The starting design is a 67-residue helical minibinder that lays its first two helices across the strands and neighbouring loops of its target, a ChsH2 C-terminal OB-fold domain-containing protein from Pseudomonadota.

Target sequence: MESLCPEVDYQKFLAEGRLMIQRSQSSGRYVFYPRVAEPVTGARDLEWVEACGKGTVYSTTVVRQKPPTPSYNVAVIDLEEGVRMLSCVEGIEPEAVCIGMPVQAKIVYRGDAALLVFEPA

Starting binder sequence: SGEEAEEEEYTEMLIELMKQVAIKNGKKFNKKFVRKFATLLAKNSKDPIMRRAIKKAKKRLLKMIPN

In silico complex, binder last:
Amino acid sequence: MESLCPEVDYQKFLAEGRLMIQRSQSSGRYVFYPRVAEPVTGARDLEWVEACGKGTVYSTTVVRQKPPTPSYNVAVIDLEEGVRMLSCVEGIEPEAVCIGMPVQAKIVYRGDAALLVFEPA
Amino acid sequence: SGEEAEEEEYTEMLIELMKQVAIKNGKKFNKKFVRKFATLLAKNSKDPIMRRAIKKAKKRLLKMIPN
Repeated sequence: MESLCPEVDYQKFLAEGRLMIQRSQSSGRYVFYPRVAEPVTGARDLEWVEACGKGTVYSTTVVRQKPPTPSYNVAVIDLEEGVRMLSCVEGIEPEAVCIGMPVQAKIVYRGDAALLVFEPA
Repeated sequence: SGEEAEEEEYTEMLIELMKQVAIKNGKKFNKKFVRKFATLLAKNSKDPIMRRAIKKAKKRLLKMIPN
């Protein structure tokens, strides 16, 4: 059954502690950001599958803030499934995050919000 | 085109990321935050698709957030 509100479904999965991405049944291609149809073919056959959460840093940016506010890292992550995600790499110094670094997805909670971050694998 | 689709995907992800970064850091999600964050990302991104997406995300958010 295709999702009418795939962004809402994604957030529900995160709240459950599940990192889910979509895959076209006809093409086998994985898709992220959540959507109704496969962006290349237009096929309306996307299914939710659980991602293993392993990836590598494709690009990295340090967002520097005025002390005492800590700096943080924003990165594009290449998942093993072949999709890219924007996220933060935590658990090391922001400046120590480098292209090619292996990372693992982690779901963290801030108040009522579930957030996807990554940490060194 | 493939690049236009990728740019739009990044734009959508950037809008969500800015909201989440504000939440994670205890910051108000307002025009000042959006301008500052977009500027910092753009200064540090070399990917032209990402740079265009940052600009588009900033523009969309500044229109959505009231004065």

All structures and binding changes here are computed predictions, not laboratory measurements.

On the binder's first helix, Met13, Leu14 and Leu17 gather around target Leu86. Binder Glu9 and Glu12 form salt bridges with target Arg35, and binder Lys24 pairs with target Glu90. The second helix covers target Thr61, Val63, Tyr72 and Val74. Each variant mutates the binder and is compared with the parent, meaning the best design so far.

## Variant 1: Glu16Arg

Should you expect Glu16Arg to boost binding? No, expect little change. In the first helix, Glu16 only grazes target Gln11. Arginine forms a salt bridge with target Glu7 and lies against target Tyr10 and Pro34, yet these added contacts bring no clear benefit. The parent stays.

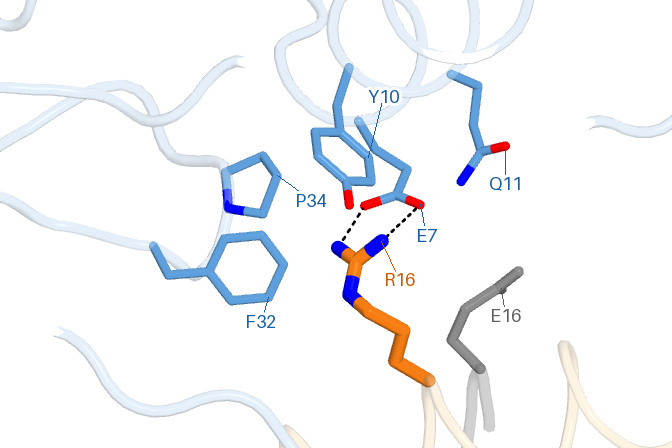
Glu16Arg, with the old side chain gray, the new one orange and target residues, including Glu7, Tyr10 and Pro34, blue. Dashes in these pictures mark polar contacts in a single prediction; the discussion ignores those that don't recur across predictions.

## Variant 2: Lys24Ile

Gain, loss or no change from Lys24Ile? A predicted gain. Late in the first helix, isoleucine gives up lysine's salt bridge with target Glu90 and nestles against target Cys88, Leu115 and Val117, while its backbone hydrogen-bonds to target Arg110. This nonpolar patch probably suits a branched hydrocarbon better than a charge. Lys24Ile is carried forward.

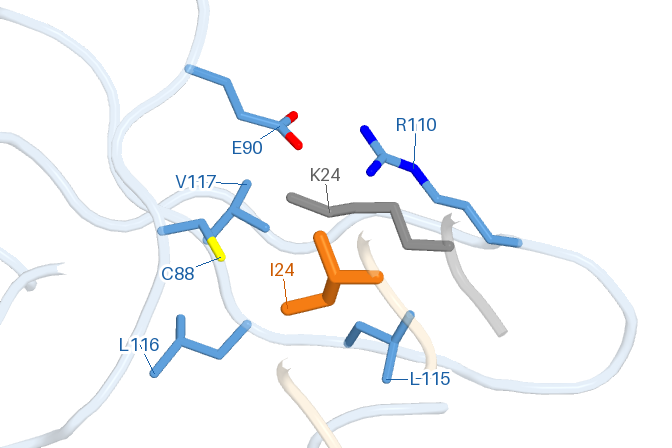
Lys24Ile with target Cys88, Glu90, Arg110, Leu115 and Val117.

## Variant 3: Glu16Arg with Ile24 present

On this parent, does Glu16Arg belong under stronger, weaker or unchanged? Weaker, by prediction. Arginine keeps glutamate's contact with target Tyr33 and again pairs with target Glu7, but binder Met13 loses touch with target Phe32. That lost packing may outweigh the salt bridge.

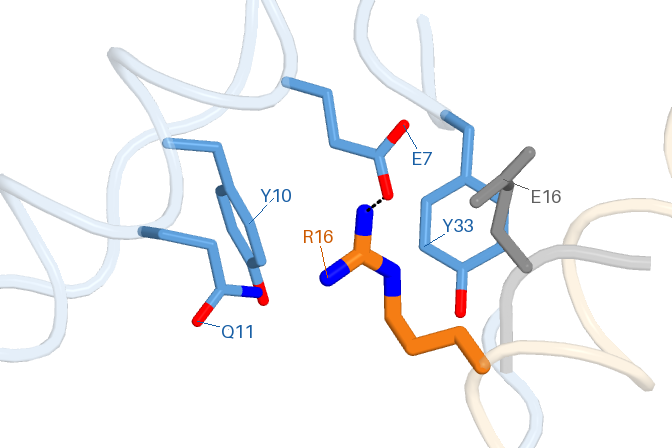
Glu16Arg with target Glu7, Tyr10, Gln11 and Tyr33.

## Variant 4: Asp47Glu

Would Asp47Glu make a stronger or weaker candidate? A weaker one, as modelled. In this binder loop, both acids hydrogen-bond to target Tyr58 and pair with target Arg84, and glutamate also leans on the tyrosine. Its extra length may make the same bonds less comfortable to form.

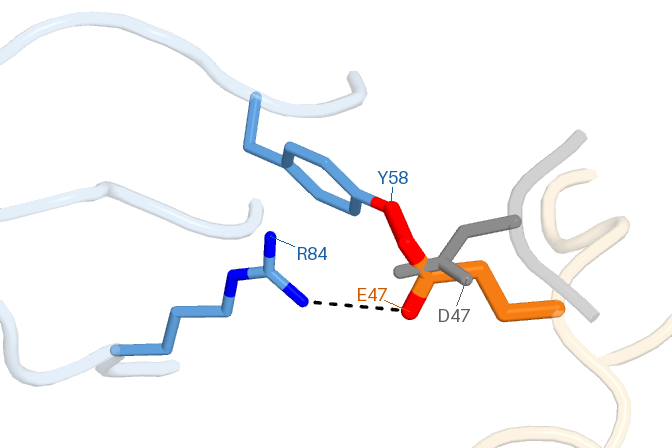
Asp47Glu beside target Tyr58 and Arg84.

## Variant 5: Glu16Ile

Is Glu16Ile likely to improve binding? No, expect a decline. Both side chains rest on target Tyr33, so the more hydrophobic residue finds no new partner. The contacts leave the decline unexplained.

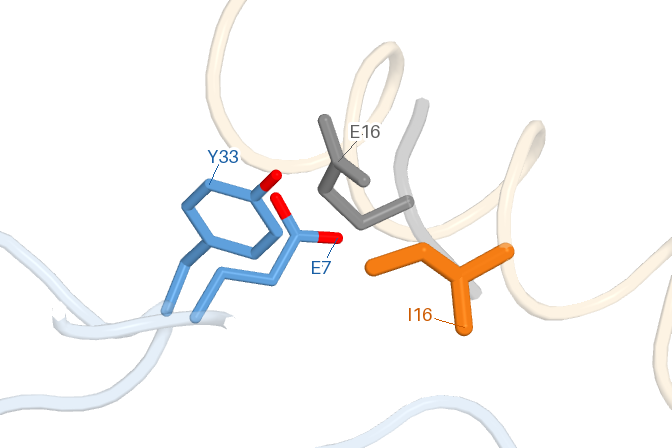
Glu16Ile near target Glu7 and Tyr33.

## Variant 6: Gln20His

Does Gln20His bring a gain, a loss or no change? A computed loss. Either residue meets target Leu115 from the first helix. Elsewhere some contacts form, but binder Tyr10 stops packing against target Arg84 and binder Lys27 loses a hydrogen bond to target Gln65, so the cost may be indirect.

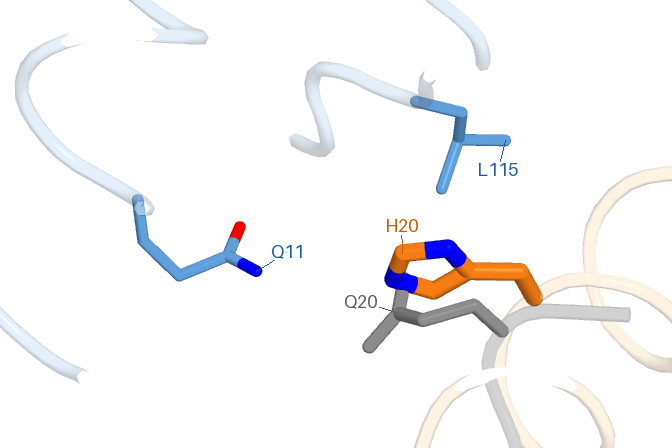
Gln20His with target Gln11 and Leu115.

## Variant 7: Val21Phe

Which bin fits Val21Phe: stronger, weaker or unchanged? Far weaker, in the prediction. Valine sits on the first helix against target Leu86 and Cys88. Phenylalanine reaches target Tyr72, Val74, Ser87 and Cys88 but leaves Leu86. Although it touches more, the ring is probably too bulky for the helix to seat well.

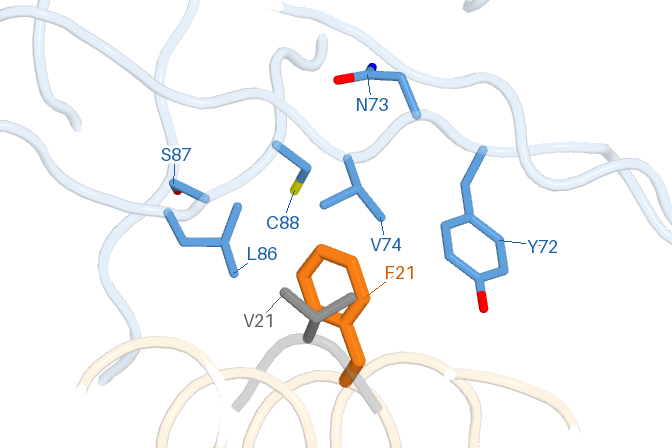
Val21Phe among target Tyr72, Val74, Leu86, Ser87 and Cys88.

## Variant 8: Met13Leu

Is the Met13Leu variant a stronger or weaker prospect? It is predicted to be weaker. Methionine touches target Phe32, Met85 and Leu86, whereas leucine misses Met85. A flexible, unbranched chain seems to fit this hydrophobic spot better.

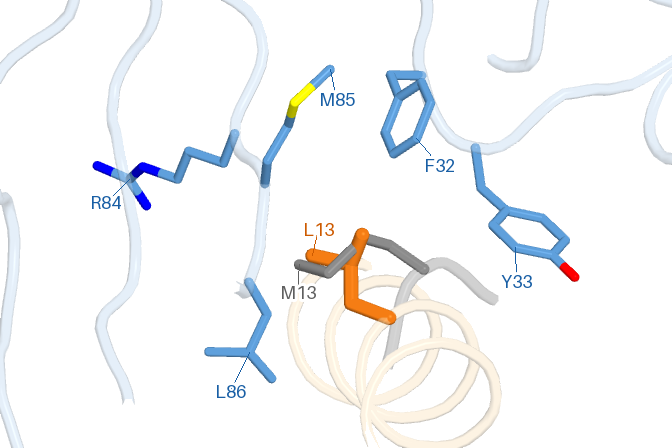
Met13Leu against target Phe32, Met85 and Leu86.

## Variant 9: Lys59Arg

Should Lys59Arg strengthen binding? No, a decline is expected. This third-helix position has no lasting contact with the target as either residue, so the interface offers no explanation.

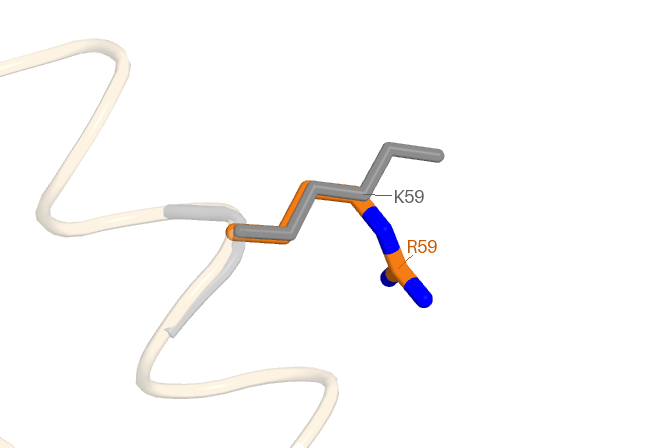
Lys59Arg, with the old binder overlaid on the new pose and no target residue near enough to draw.

## Variant 10: Asn25Val and Lys27Asn

Gain, loss or no change from Asn25Val together with Lys27Asn? A modelled loss. At the end of the first helix, valine keeps asparagine's contact with target Tyr72. In the following loop, the shorter Asn27 loses lysine's hydrogen bond to target Gln65. That is a plausible cost, though this variant alone cannot separate the mutations.

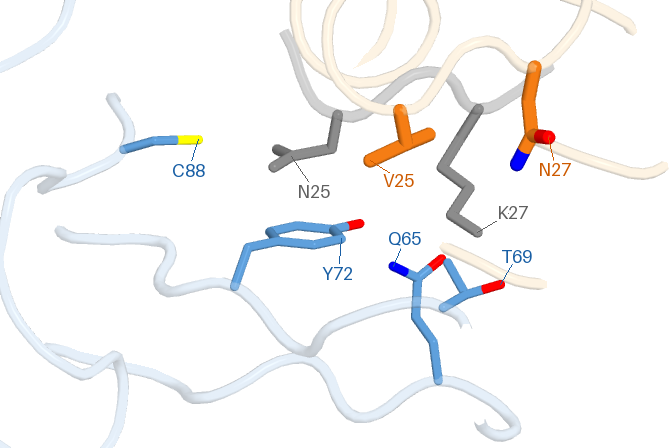
Asn25Val and Lys27Asn with target Gln65, Thr69, Tyr72 and Cys88.

## Variant 11: Met18Tyr

Does Met18Tyr sort as stronger, weaker or unchanged? Weaker, as computed. Methionine in the first helix just brushes target Leu86, and tyrosine finds no stable target partner. The rigid, polar-tipped ring may fit poorly here.

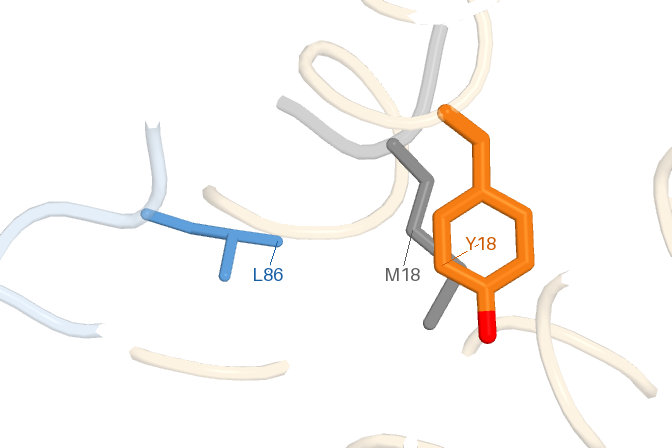
Met18Tyr near target Leu86.

## Variant 12: Asn25Val

Would Asn25Val alone give a stronger or weaker candidate? Much stronger, the prediction says. Both residues lie against target Tyr72, but nonpolar valine probably suits the aromatic ring better. Binder Glu9 also gains a hydrogen bond to the backbone of target Phe32. The contrast with variant 10 identifies Lys27Asn as the liability in that pair. Asn25Val joins Lys24Ile in the parent.

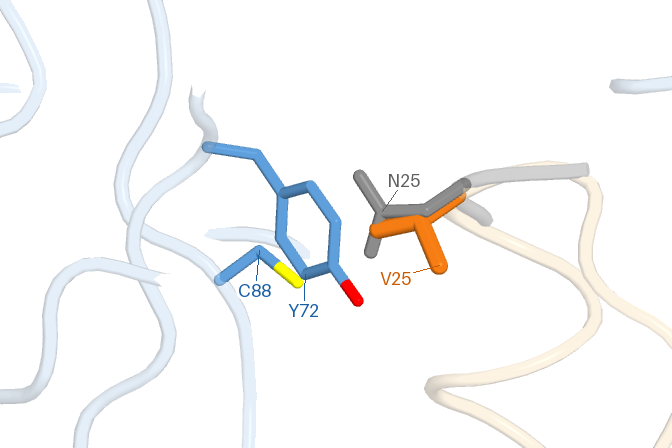
Asn25Val beside target Tyr72 and Cys88.

## Variant 13: Glu16Arg and Phe37Ala

Should you expect a boost from Glu16Arg with Phe37Ala? Yes, a large one is predicted. Arg16 stays on target Tyr33 and adds the salt bridge to target Glu7. In the second helix, Phe37 presses on target Val74 and Leu86, while alanine only skims target Thr61 and Val74.

Removing the ring may let the helices settle differently: binder Leu17 now reaches target Tyr33 and binder Met18 packs against target Leu86, though some other contacts disappear. Glu16Arg does not help earlier parents, but Phe37Ala is never tested alone, so the credit belongs to the pair. Both are carried forward.

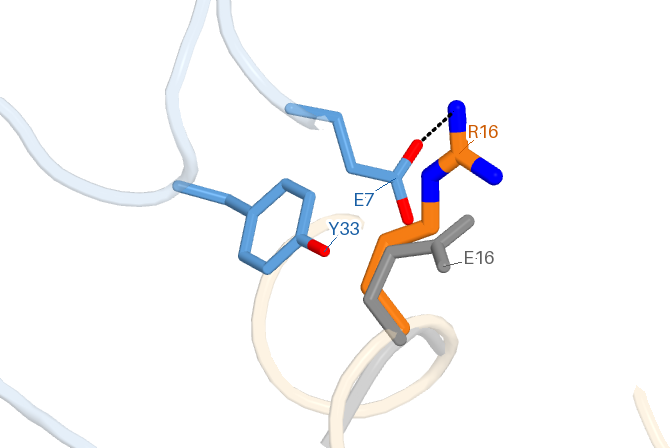
Glu16Arg with target Glu7 and Tyr33.

## Variant 14: Val21Ile

Is Val21Ile a gain, a loss or neither? Neither, by prediction. Isoleucine retains valine's contacts with target Val74, Leu86 and Ser87 and adds target Cys88. An extra carbon appears tolerated without being useful, and valine stays.

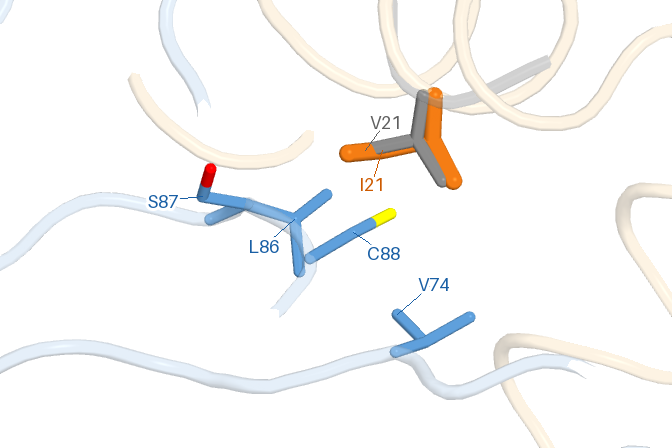
Val21Ile against target Val74, Leu86, Ser87 and Cys88.

## Variant 15: Val21Ser

Where does Val21Ser fall: stronger, weaker or unchanged? Predicted binding is weaker. Valine's packing gives way to glancing contacts with target Leu86, Ser87 and Cys88. Taken with phenylalanine and isoleucine, the small, polar serine suggests that this site prefers a medium-sized hydrophobic residue.

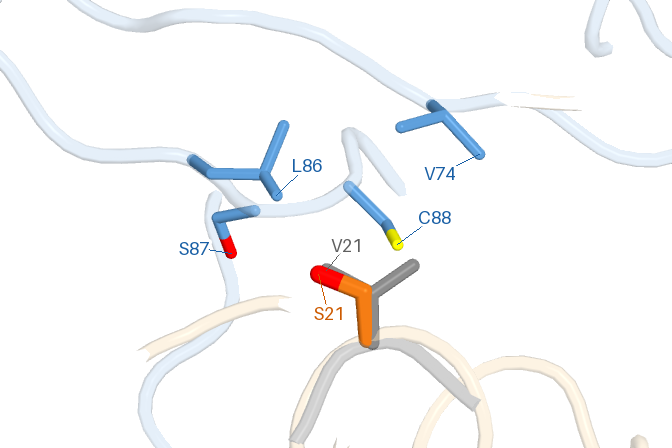
Val21Ser near target Val74, Leu86, Ser87 and Cys88.

## Variant 16: Arg16His

Would Arg16His be a stronger or weaker candidate? Neither; it is modelled as about equivalent. Histidine keeps the contact with target Tyr33 but drops the salt bridge to target Glu7, suggesting that the bridge contributes little. The parent keeps arginine.

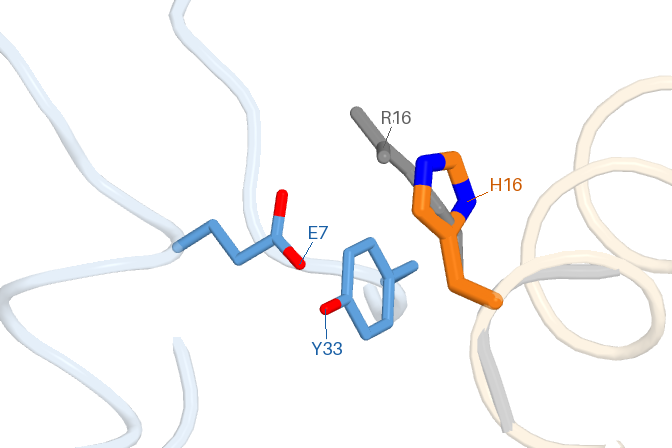
Arg16His beside target Glu7 and Tyr33.

## Variant 17: Asp47Ser

Can you expect Asp47Ser to boost binding? No, expect a steep decline. Serine loses aspartate's hydrogen bond and packing with target Tyr58, along with the salt bridge to target Arg84. Binder Met50 also leaves that arginine, and binder Glu9 and Met13 lose contacts with target Phe32. The acid seems to anchor more than its own loop.

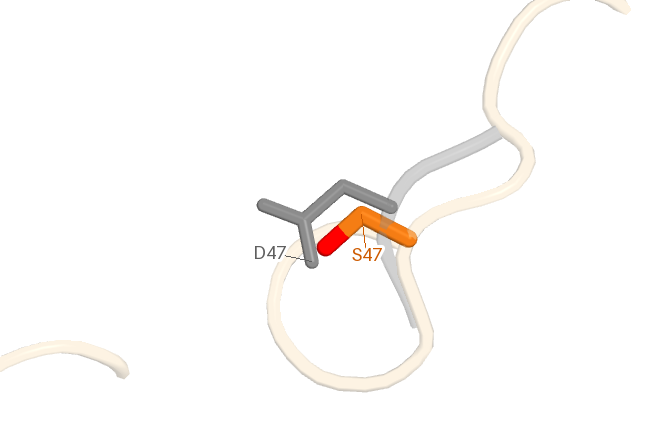
Asp47Ser, with the old binder superimposed on the new pose and no target residue close enough to show.

## The resulting design

The best design overall is variant 13, which carries Glu16Arg, Lys24Ile, Asn25Val and Phe37Ala. It is predicted to bind far better than the start, with a confidently modelled interface.

Final binder sequence: SGEEAEEEEYTEMLIRLMKQVAIIVGKKFNKKFVRKAATLLAKNSKDPIMRRAIKKAKKRLLKMIPN

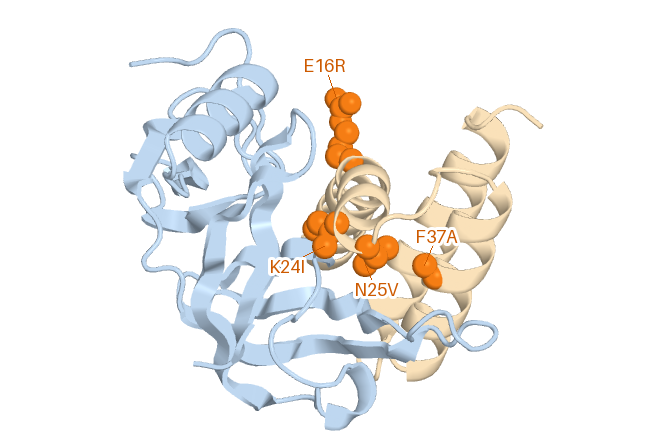
The final complex, with the target pale blue, the binder pale orange and side chains that differ from the start as orange spheres.

## What this target wants

The predictions favor a hydrophobic stripe along the binder's first helix, with Met13, Leu14, Leu17, Met18 and Val21 surrounding target Leu86. They prefer methionine to leucine at binder position 13, and valine or isoleucine at 21. Branched nonpolar residues extend the stripe, with Ile24 on target Cys88, Leu115 and Val117, and Val25 on target Tyr72. On the second helix, Leu40 and Leu41 cover the strand around target Thr61, and a small Ala37 is favored in combination with Arg16. Histidine then serves about equally at 16.

Among polar contacts, the predictions favor a short acid at binder position 47, facing target Tyr58 and Arg84, and lysine at 27 to reach target Gln65.

They argue against an aromatic ring or a small polar residue at binder position 21, and against lengthening or removing the acid at 47. Binder Ile16, Tyr18, His20, Asn27 and Arg59 are also disfavored. Throughout, a side chain's fit appears to be a better guide to predicted binding than how many target residues it touches.